# Mutations in an antibody Fv directed at an NrdH-like glutaredoxin

The binder, an antibody Fv, covered a surface of an NrdH-like glutaredoxin made up of its N-terminal segment, several strands, a glycine-rich loop and the edge of a helix. All structures and binding outcomes here are computed predictions, not experimental measurements.

Target sequence: MLYEPLMTVYTKPADAVPVCQQCNATKRKLDQLQKDGKLAMYVSIDVTDPANAHVLEMLEARGVRQTPYVIVTQEKGGEGTTELDAWGGYIPDKLVEWAR

Starting design: VH: QVQLQQSDAELVKPGASVKISCKASGYTFTDYEMHWAKQKPEQGLEWIGYIDPDDGKTKYNEKFKGKATLTADKSSSTAYMQLNSLTSEDSAVYFCKRQGLRHWGQGTTLTVSS VL: DIQMTQSPASLSVSVGETVTITCRASENIHIFLAWYQQKQGKSPQLLVYAAYGLADGVPSRFSGSGSGTQYSLKINSLQSEDFGSYYCQHKWSSPSTFGGGTRLEIK

Computed backbone of the complex, before any changes:
């Protein structure tokens, strides 16, 4: 596989009520990793945006009951895309692991 | 910087074959698949297939099996697409695209004229 | 194979308007969809990856969204340089098919 893993973060915005402290911590850590040159890209999806209502159905089908939730995937060229890892909450060691 | 430089425009007769090249620079050629796409003037993009330059593995869109043949030369960092039994339906712009986010060749215009 | 249905096929709009372009996949593509912009005579250029991620240098007036089989590209406050053609492509499985395209023209 020649394409770097992608972290997709299902999250609430900074101004969510009630505040999602773990969402905010996750965003800050990922932004720091990008600023430090250790992470090229990640995707953040606001689960509270009405346009993203279908995302909640996907998360529910996975049994996910918390934000942030992170799914790590990798494009395998002509074999398609594979999920490598997933977790809920703020787990900085996993963010660092997949940033490398 | 990554660059994909395609061969010049071709004008060919029906029934002939053509081989379009895509020379890669700025990265390790064998680390990434090379994909190819077709674009006819009033139509969208069609994915043709890919080649893995490391081992020569290919995969083709069913529409292009027998029409297109993809090869790669590691020593020159160049991918090739041969198109056979040309008809006017093959007149199009053909692009190479490296696996990943953003790197396209500039396109090669093929005109098949009777 | 996964079929991509893109709409509308063309739009005629004025600078400053907001535009939404959609792609529907025949199967779940799990957000692995790219959006490209193509100017006449040029190669496609990446705008959005993984349905949501803006490529480097892409203005913030562009945004992508979607999951499952439904995806959208939105352009807020259209600028003159935004006219051209737009394509989606899924990257979930082989073959990585394209949508039929949307030609965005000045009114």
């Amino acid at each position: 596989m020649l394409y770097e893993p992608l972290m997709t973060v299902y999250t609430k915005p900074a101004d969510a009520v009630p505040v999602c402290q773990q969402c905010n911590a996750t965003k800050r850590k990922l932004d720091q990793l990008q600023k430090d040159g250790k992470l090229a890209m990640y995707v953040s999806i606001d689960v509270t945006d009405p346009a993203n209502a279908h995302v909640l159905e996907m998360l529910e089908a996975r049994g996910v009951r918390q934000t942030p939730y992170v799914i790590v995937t990798q494009e395998k060229g002509g074999e398609g895309t594979t999920e490598l890892d997933a977790w809920g909450g703020y787990i900085p060691d996993k963010l660092v692991e997949w940033a490398r | 910087q990554v660059q994909l430089q395609q061969s010049d425009a071709e004008l060919v007769k029906p029934g002939a074959s053509v081989k379009i090249s895509c020379k890669a620079s700025g990265y390790t050629f064998t680390d990434y698949e090379m994909h190819w796409a077709k674009q006819k003037p009033e139509q969208g993009l069609e994915w043709i297939g890919y080649i893995d330059p490391d081992d020569g593995k290919t995969k083709y869109n069913e529409k292009f099996k027998g029409k297109a043949t993809l090869t790669a030369d590691k020593s020159s960092s160049t991918a090739y697409m041969q198109l056979n039994s040309l008809t006017s339906e093959d007149s199009a712009v053909y692009f190479c695209k490296r696996q990943g986010l953003r790197h396209w060749g500039q396109g090669t215009t093929l005109t098949v004229s009777s | 194979d996964i079929q991509m249905t893109q709409s509308p096929a063309s739009l005629s709009v004025s600078v400053g308007e907001t535009v939404t372009i959609t792609c529907r996949a025949s199967e779940n593509i799990h957000i692995f969809l790219a959006w490209y912009q193509q100017k006449q005579g040029k190669s496609p250029q990446l705008l959005v990856y993984a349905a949501y991620g803006l490529a480097d240098g892409v203005p913030s007036r562009f945004s992508g969204s979607g999951s499952g089989t439904q995806y959208s590209l939105k352009i807020n406050s259209l600028q003159s340089e935004d006219f051209g053609s737009y394509y989606c492509q899924h990257k979930w499985s082989s073959p990585s098919t394209f949508g039929g395209g949307t030609r965005l023209e000045i009114k």

Residues are numbered sequentially along each chain, not by an antibody numbering scheme.

## 1. Heavy Gly100 and light Trp92

With tryptophan in place of heavy Gly100 and serine in place of light Trp92, the mutant was predicted to bind more weakly than the starting design. Gly100 had made no stable contact, whereas Trp92 had packed against target Thr81 and shared a backbone hydrogen bond with it. The mutant could not be placed confidently on the target, and either mutation may have been responsible.

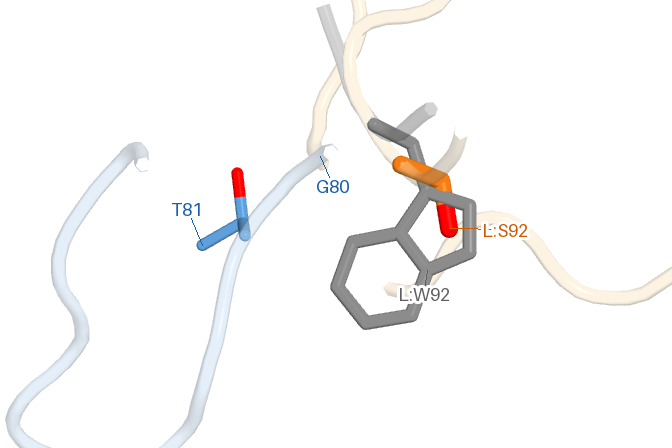
Serine in place of light Trp92 near target Gly80 and Thr81, with the old side chain gray, the new one orange and target residues blue. Dashes in these pictures mark polar contacts in a single prediction; the description keeps to bonds found in a majority of the models.

## 2. Light Phe32

Predicted binding improved with tyrosine in place of light Phe32, and this mutant became the best design so far. Both rings lay against target Thr73 and Thr81. Elsewhere, heavy Gln99 gained a hydrogen bond to the target Glu75 backbone, light Ile31 reached target Ile45, and light Tyr49 reached target Leu6. The added hydroxyl showed no hydrogen bond of its own, so the benefit may have come from a small shift in fit.

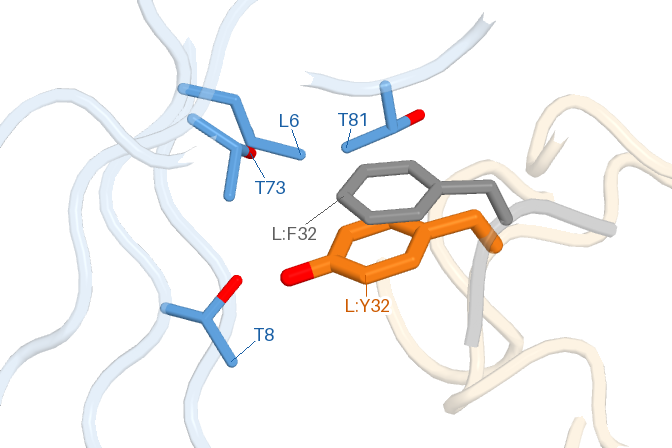
Tyrosine in place of light Phe32, with target Leu6, Thr8, Thr73 and Thr81.

## 3. Heavy Asp52 and Gln99

Relative to the best design so far, serine in place of heavy Asp52 with alanine in place of heavy Gln99 was expected to bind about the same, and neither was kept. Ser52 lost contact with target Met1, while Ala99 still touched target Tyr3 but could not hydrogen-bond to Glu75. A new salt bridge between heavy Lys59 and target Glu79 may have helped offset these losses.

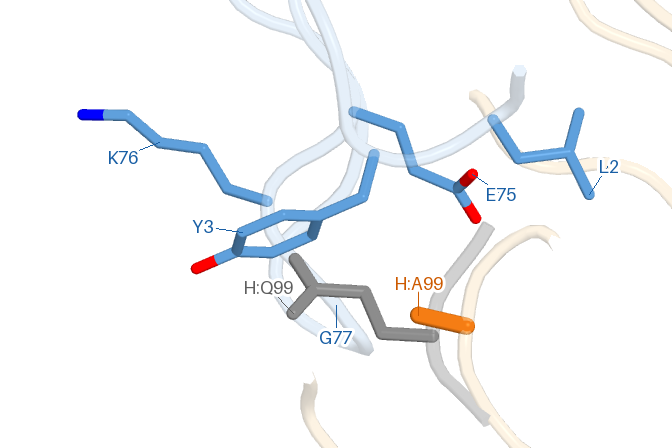
Alanine in place of heavy Gln99, with target Tyr3, Glu75 and Gly77.

## 4. Light Ile31

Phenylalanine in place of light Ile31 gave a mutant predicted to bind far more weakly, and it was dropped. Isoleucine had nestled against target Thr8 and Ile45, but the mutant had no reliable bound arrangement. The rigid ring was probably too large for that space.

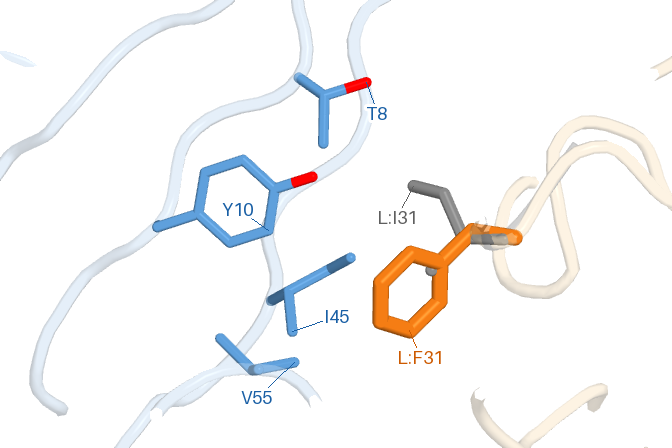
Phenylalanine in place of light Ile31, with target Thr8, Tyr10, Ile45 and Val55.

## 5. Light Tyr32 and Tyr52

Modelled binding was impaired by valine in place of light Tyr32 together with tryptophan in place of light Tyr52, so both tyrosines stayed. The shorter Val32 touched target Thr81 but no longer Thr73. Trp52 lay against target Ile45 and Asn52, without the tyrosine's hydrogen bond to the latter. The two effects could not be separated.

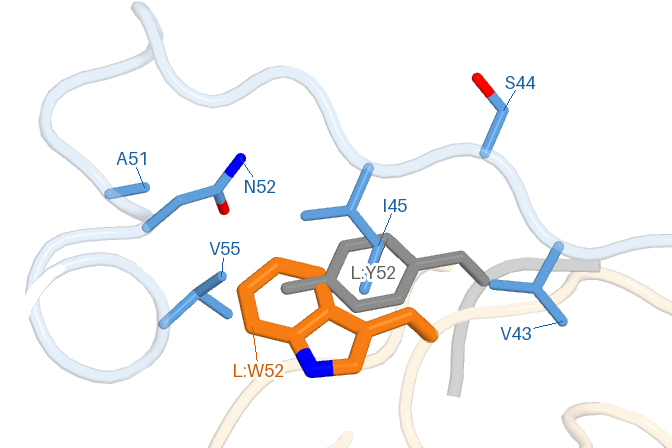
Tryptophan in place of light Tyr52, with target Val43, Ile45 and Asn52.

## 6. Light Tyr52

Compared with the best design so far, arginine in place of light Tyr52 was predicted to bind better, and it was carried forward. Arginine gave up the hydrogen bond to target Asn52 but packed on Val43 as well as Ile45, while light Ala50 gained contact with target Leu6. No salt bridge appeared, suggesting that the long, flexible side chain helped by lying along this hydrophobic strand.

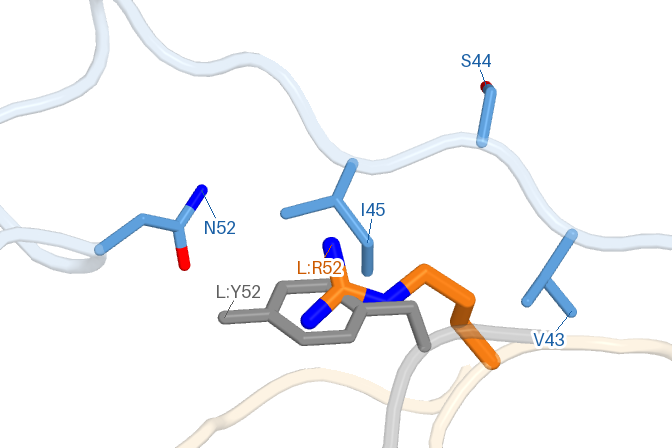
Arginine in place of light Tyr52, with target Val43, Ile45 and Asn52.

## 7. Heavy Tyr32 and Gln99

The mutant with glycine in place of heavy Tyr32 and asparagine in place of heavy Gln99 matched the best design so far in predicted binding and was not adopted. Removing the ring cost its contact with target Leu2. Asn99 stayed against target Tyr3, and its amide bonded to the Glu75 backbone where glutamine had bonded to Tyr3. New packing of heavy Glu33 on target Tyr3 may have compensated.

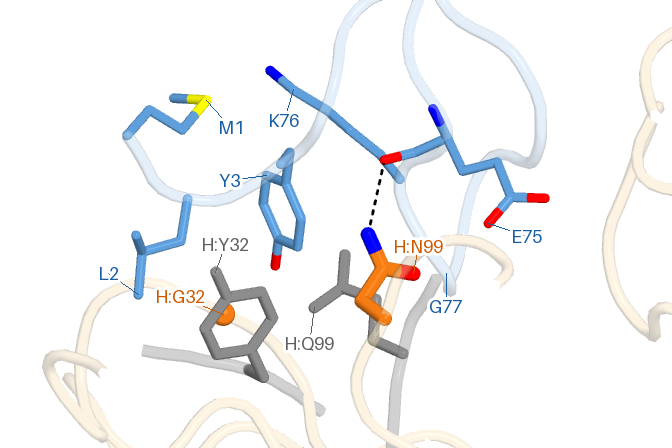
Glycine in place of heavy Tyr32 and asparagine in place of heavy Gln99, with target Leu2, Tyr3 and Glu75.

## 8. Heavy His35 and light Ser94

Computed binding was essentially unchanged by tyrosine in place of heavy His35 and threonine in place of light Ser94, and neither was retained. Histidine had only grazed target Gly77, whereas tyrosine packed against it and hydrogen-bonded to its backbone. Thr94 preserved serine's hydrogen bond to the target Gly78 backbone and shifted its packing to Glu79. The contacts did not explain the lack of a gain.

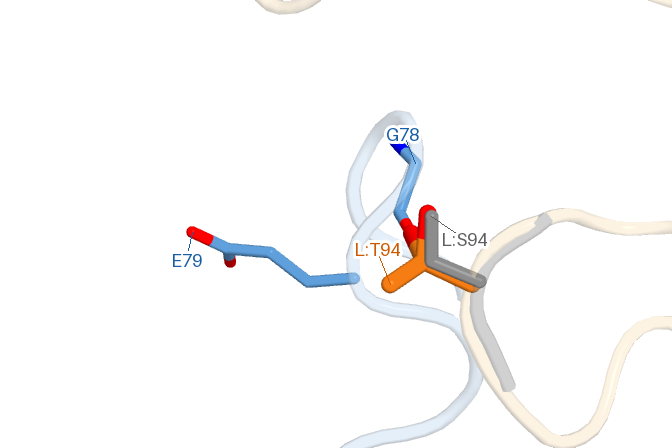
Threonine in place of light Ser94, with target Gly78 and Glu79.

## 9. Heavy Tyr50

Relative to the best design so far, leucine in place of heavy Tyr50 was expected to bind about equally well, so tyrosine remained. Contact moved from target Gly78 to Gly77, suggesting that either side chain could rest on the exposed backbone of this loop.

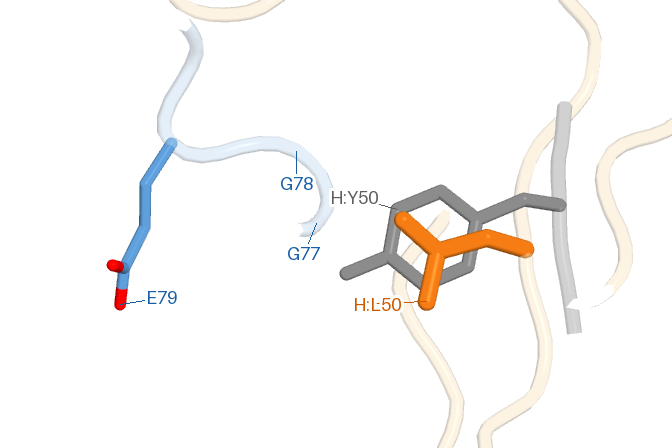
Leucine in place of heavy Tyr50, with target Gly77, Gly78 and Glu79.

## 10. Light Ile31 and Tyr32

With tryptophan in place of light Ile31 and serine in place of light Tyr32, the mutant was predicted to bind far more weakly and was discarded. The original pair had covered target Leu6, Thr8, Ile45, Thr73 and Thr81, but the mutant yielded no dependable complex. Crowding at position 31 would fit the phenylalanine result, although losing the ring at position 32 may also have mattered.

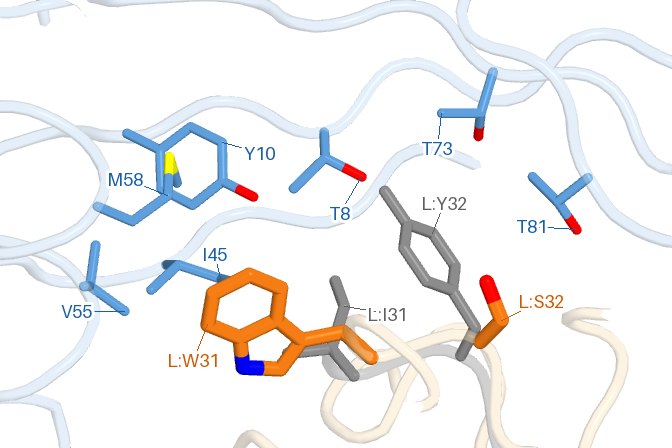
Tryptophan in place of light Ile31 and serine in place of light Tyr32, with target Thr8, Ile45, Thr73 and Thr81.

## 11. Light Ala50

Predicted binding barely changed with leucine in place of light Ala50, and alanine was kept. Both touched the hydrophobic target residues Leu6 and Val43. Heavy Leu101 gained contacts with target Glu4 and Leu6, but light Tyr32 lost Leu6 and light Trp92 stopped packing on Thr81. The extra bulk seemed only to redistribute contacts.

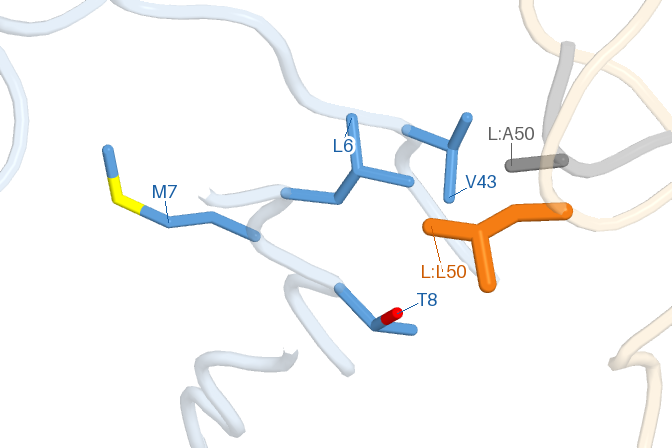
Leucine in place of light Ala50, with target Leu6, Thr8 and Val43.

## 12. Heavy Asp31 and light Gly53

Against the best design so far, isoleucine in place of heavy Asp31 with lysine in place of light Gly53 was predicted to bind far worse, and both were dropped. Asp31 had rested on target Leu2, and Gly53 had just brushed target Val43. The mutant's position on the target was uncertain. Lysine may have lacked room, but neither mutation was tested alone.

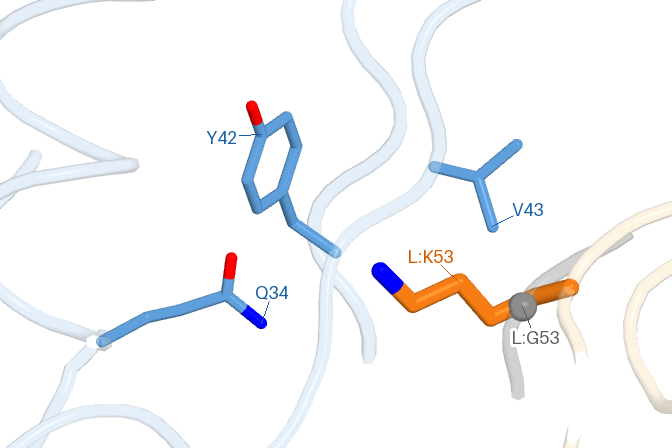
Lysine in place of light Gly53, with target Gln34, Tyr42 and Val43.

## 13. Heavy Asp52 and Gly100

Glutamate in place of heavy Asp52 and tyrosine in place of heavy Gly100 gave a mutant predicted to bind more tightly, which became the best design so far. The longer Glu52 packed on target Met1, which aspartate had scarcely reached. Glycine had only skimmed target Glu75, whereas Tyr100 packed against Tyr3, Glu4 and Met41 and hydrogen-bonded to the backbones of Glu4 and Glu75. Heavy Leu101 lost contact with target Met41. The tyrosine plausibly filled an empty space, though the gain belonged to the pair.

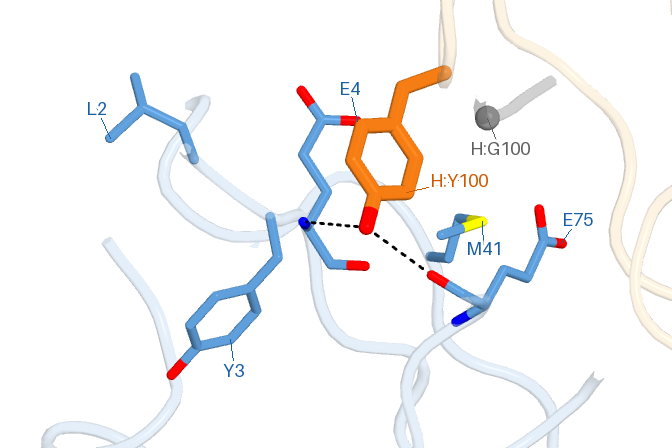
Tyrosine in place of heavy Gly100, with target Tyr3, Glu4, Met41 and Glu75.

## 14. Heavy Tyr100 and light Arg52

Modelled binding was severely impaired by glycine in place of heavy Tyr100 and tyrosine in place of light Arg52, so neither reversion was kept. Light Tyr52 touched target Val43 and Ile45, as arginine had, and regained its hydrogen bond to Asn52. Gly100 lost nearly all of the ring's contacts, and heavy Glu52 slipped off target Met1. This supported the value of Tyr100 and Arg52 together without isolating either.

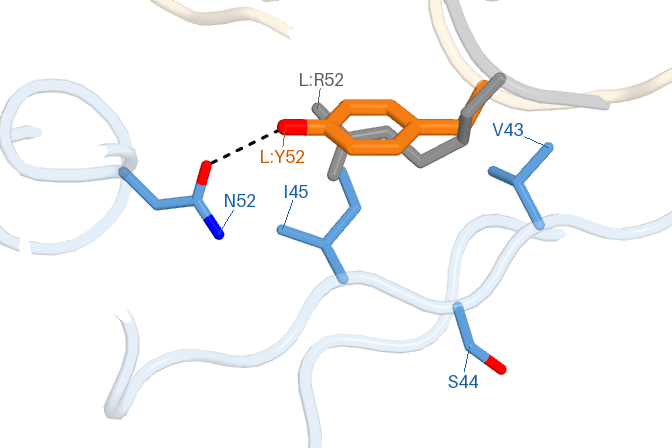
Tyrosine in place of light Arg52, with target Val43, Ile45 and Asn52.

## 15. Heavy Gln99 and light Ser94

Relative to the best design so far, isoleucine in place of heavy Gln99 with isoleucine in place of light Ser94 was expected to bind better, and both were adopted. Ile99 packed against target Glu75, whose backbone glutamine had hydrogen-bonded. Ile94 exchanged serine's packing and hydrogen bond at target Gly78 for packing on Gly77 and Glu79. Nonpolar contact may have outweighed the lost bonds, but each mutation's share was unknown.

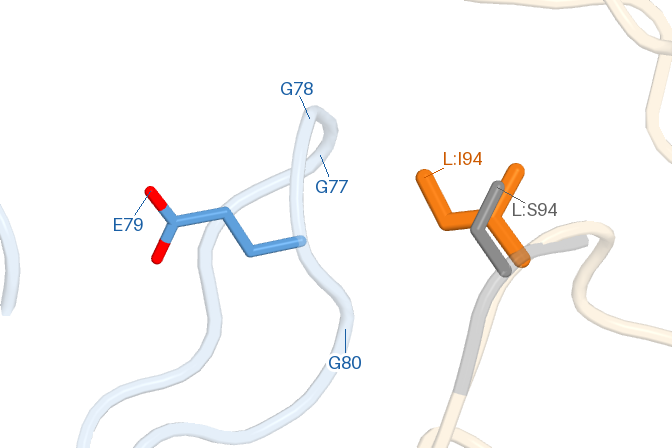
Isoleucine in place of light Ser94, with target Gly77, Gly78 and Glu79.

## The final design and what the target favored

The best design overall carried heavy Glu52, Ile99 and Tyr100 and light Tyr32, Arg52 and Ile94. Its interface was modelled with confidence, and it was predicted to bind far better than the starting design.

Final design: VH: QVQLQQSDAELVKPGASVKISCKASGYTFTDYEMHWAKQKPEQGLEWIGYIEPDDGKTKYNEKFKGKATLTADKSSSTAYMQLNSLTSEDSAVYFCKRIYLRHWGQGTTLTVSS VL: DIQMTQSPASLSVSVGETVTITCRASENIHIYLAWYQQKQGKSPQLLVYAARGLADGVPSRFSGSGSGTQYSLKINSLQSEDFGSYYCQHKWSIPSTFGGGTRLEIK

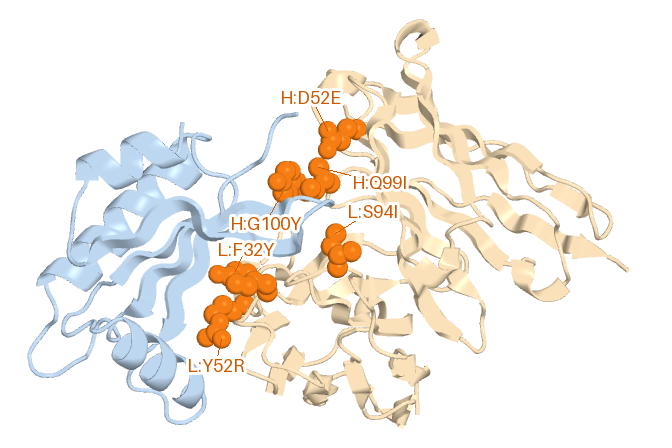
The final complex, with the target pale blue, the binder pale orange and side chains that differ from the start as orange spheres.

On the target's strands, the predictions favored a compact aliphatic residue at light 31 against Thr8 and Ile45, tyrosine at light 32 over Leu6, Thr73 and Thr81, and arginine at light 52 along Val43 and Ile45. Light Tyr49, Lys91 and Trp92 completed this face, with Lys91 forming a salt bridge to target Glu75.

Near the target's N-terminus, they favored tyrosine at heavy 100, bridging Glu4 and Glu75, paired with glutamate at heavy 52 against Met1. Around target Glu75 and the glycine-rich loop, they favored isoleucines at heavy 99 and light 94, introduced together. Leucine was tolerated at heavy 50 and light 50 without benefit.

The predictions argued most directly against an aromatic ring at light 31. Small residues at light 32, serine at light 92, tryptophan at heavy 100 or light 52, isoleucine at heavy 31 and lysine at light 53 also warranted caution, although each was tested only alongside another mutation.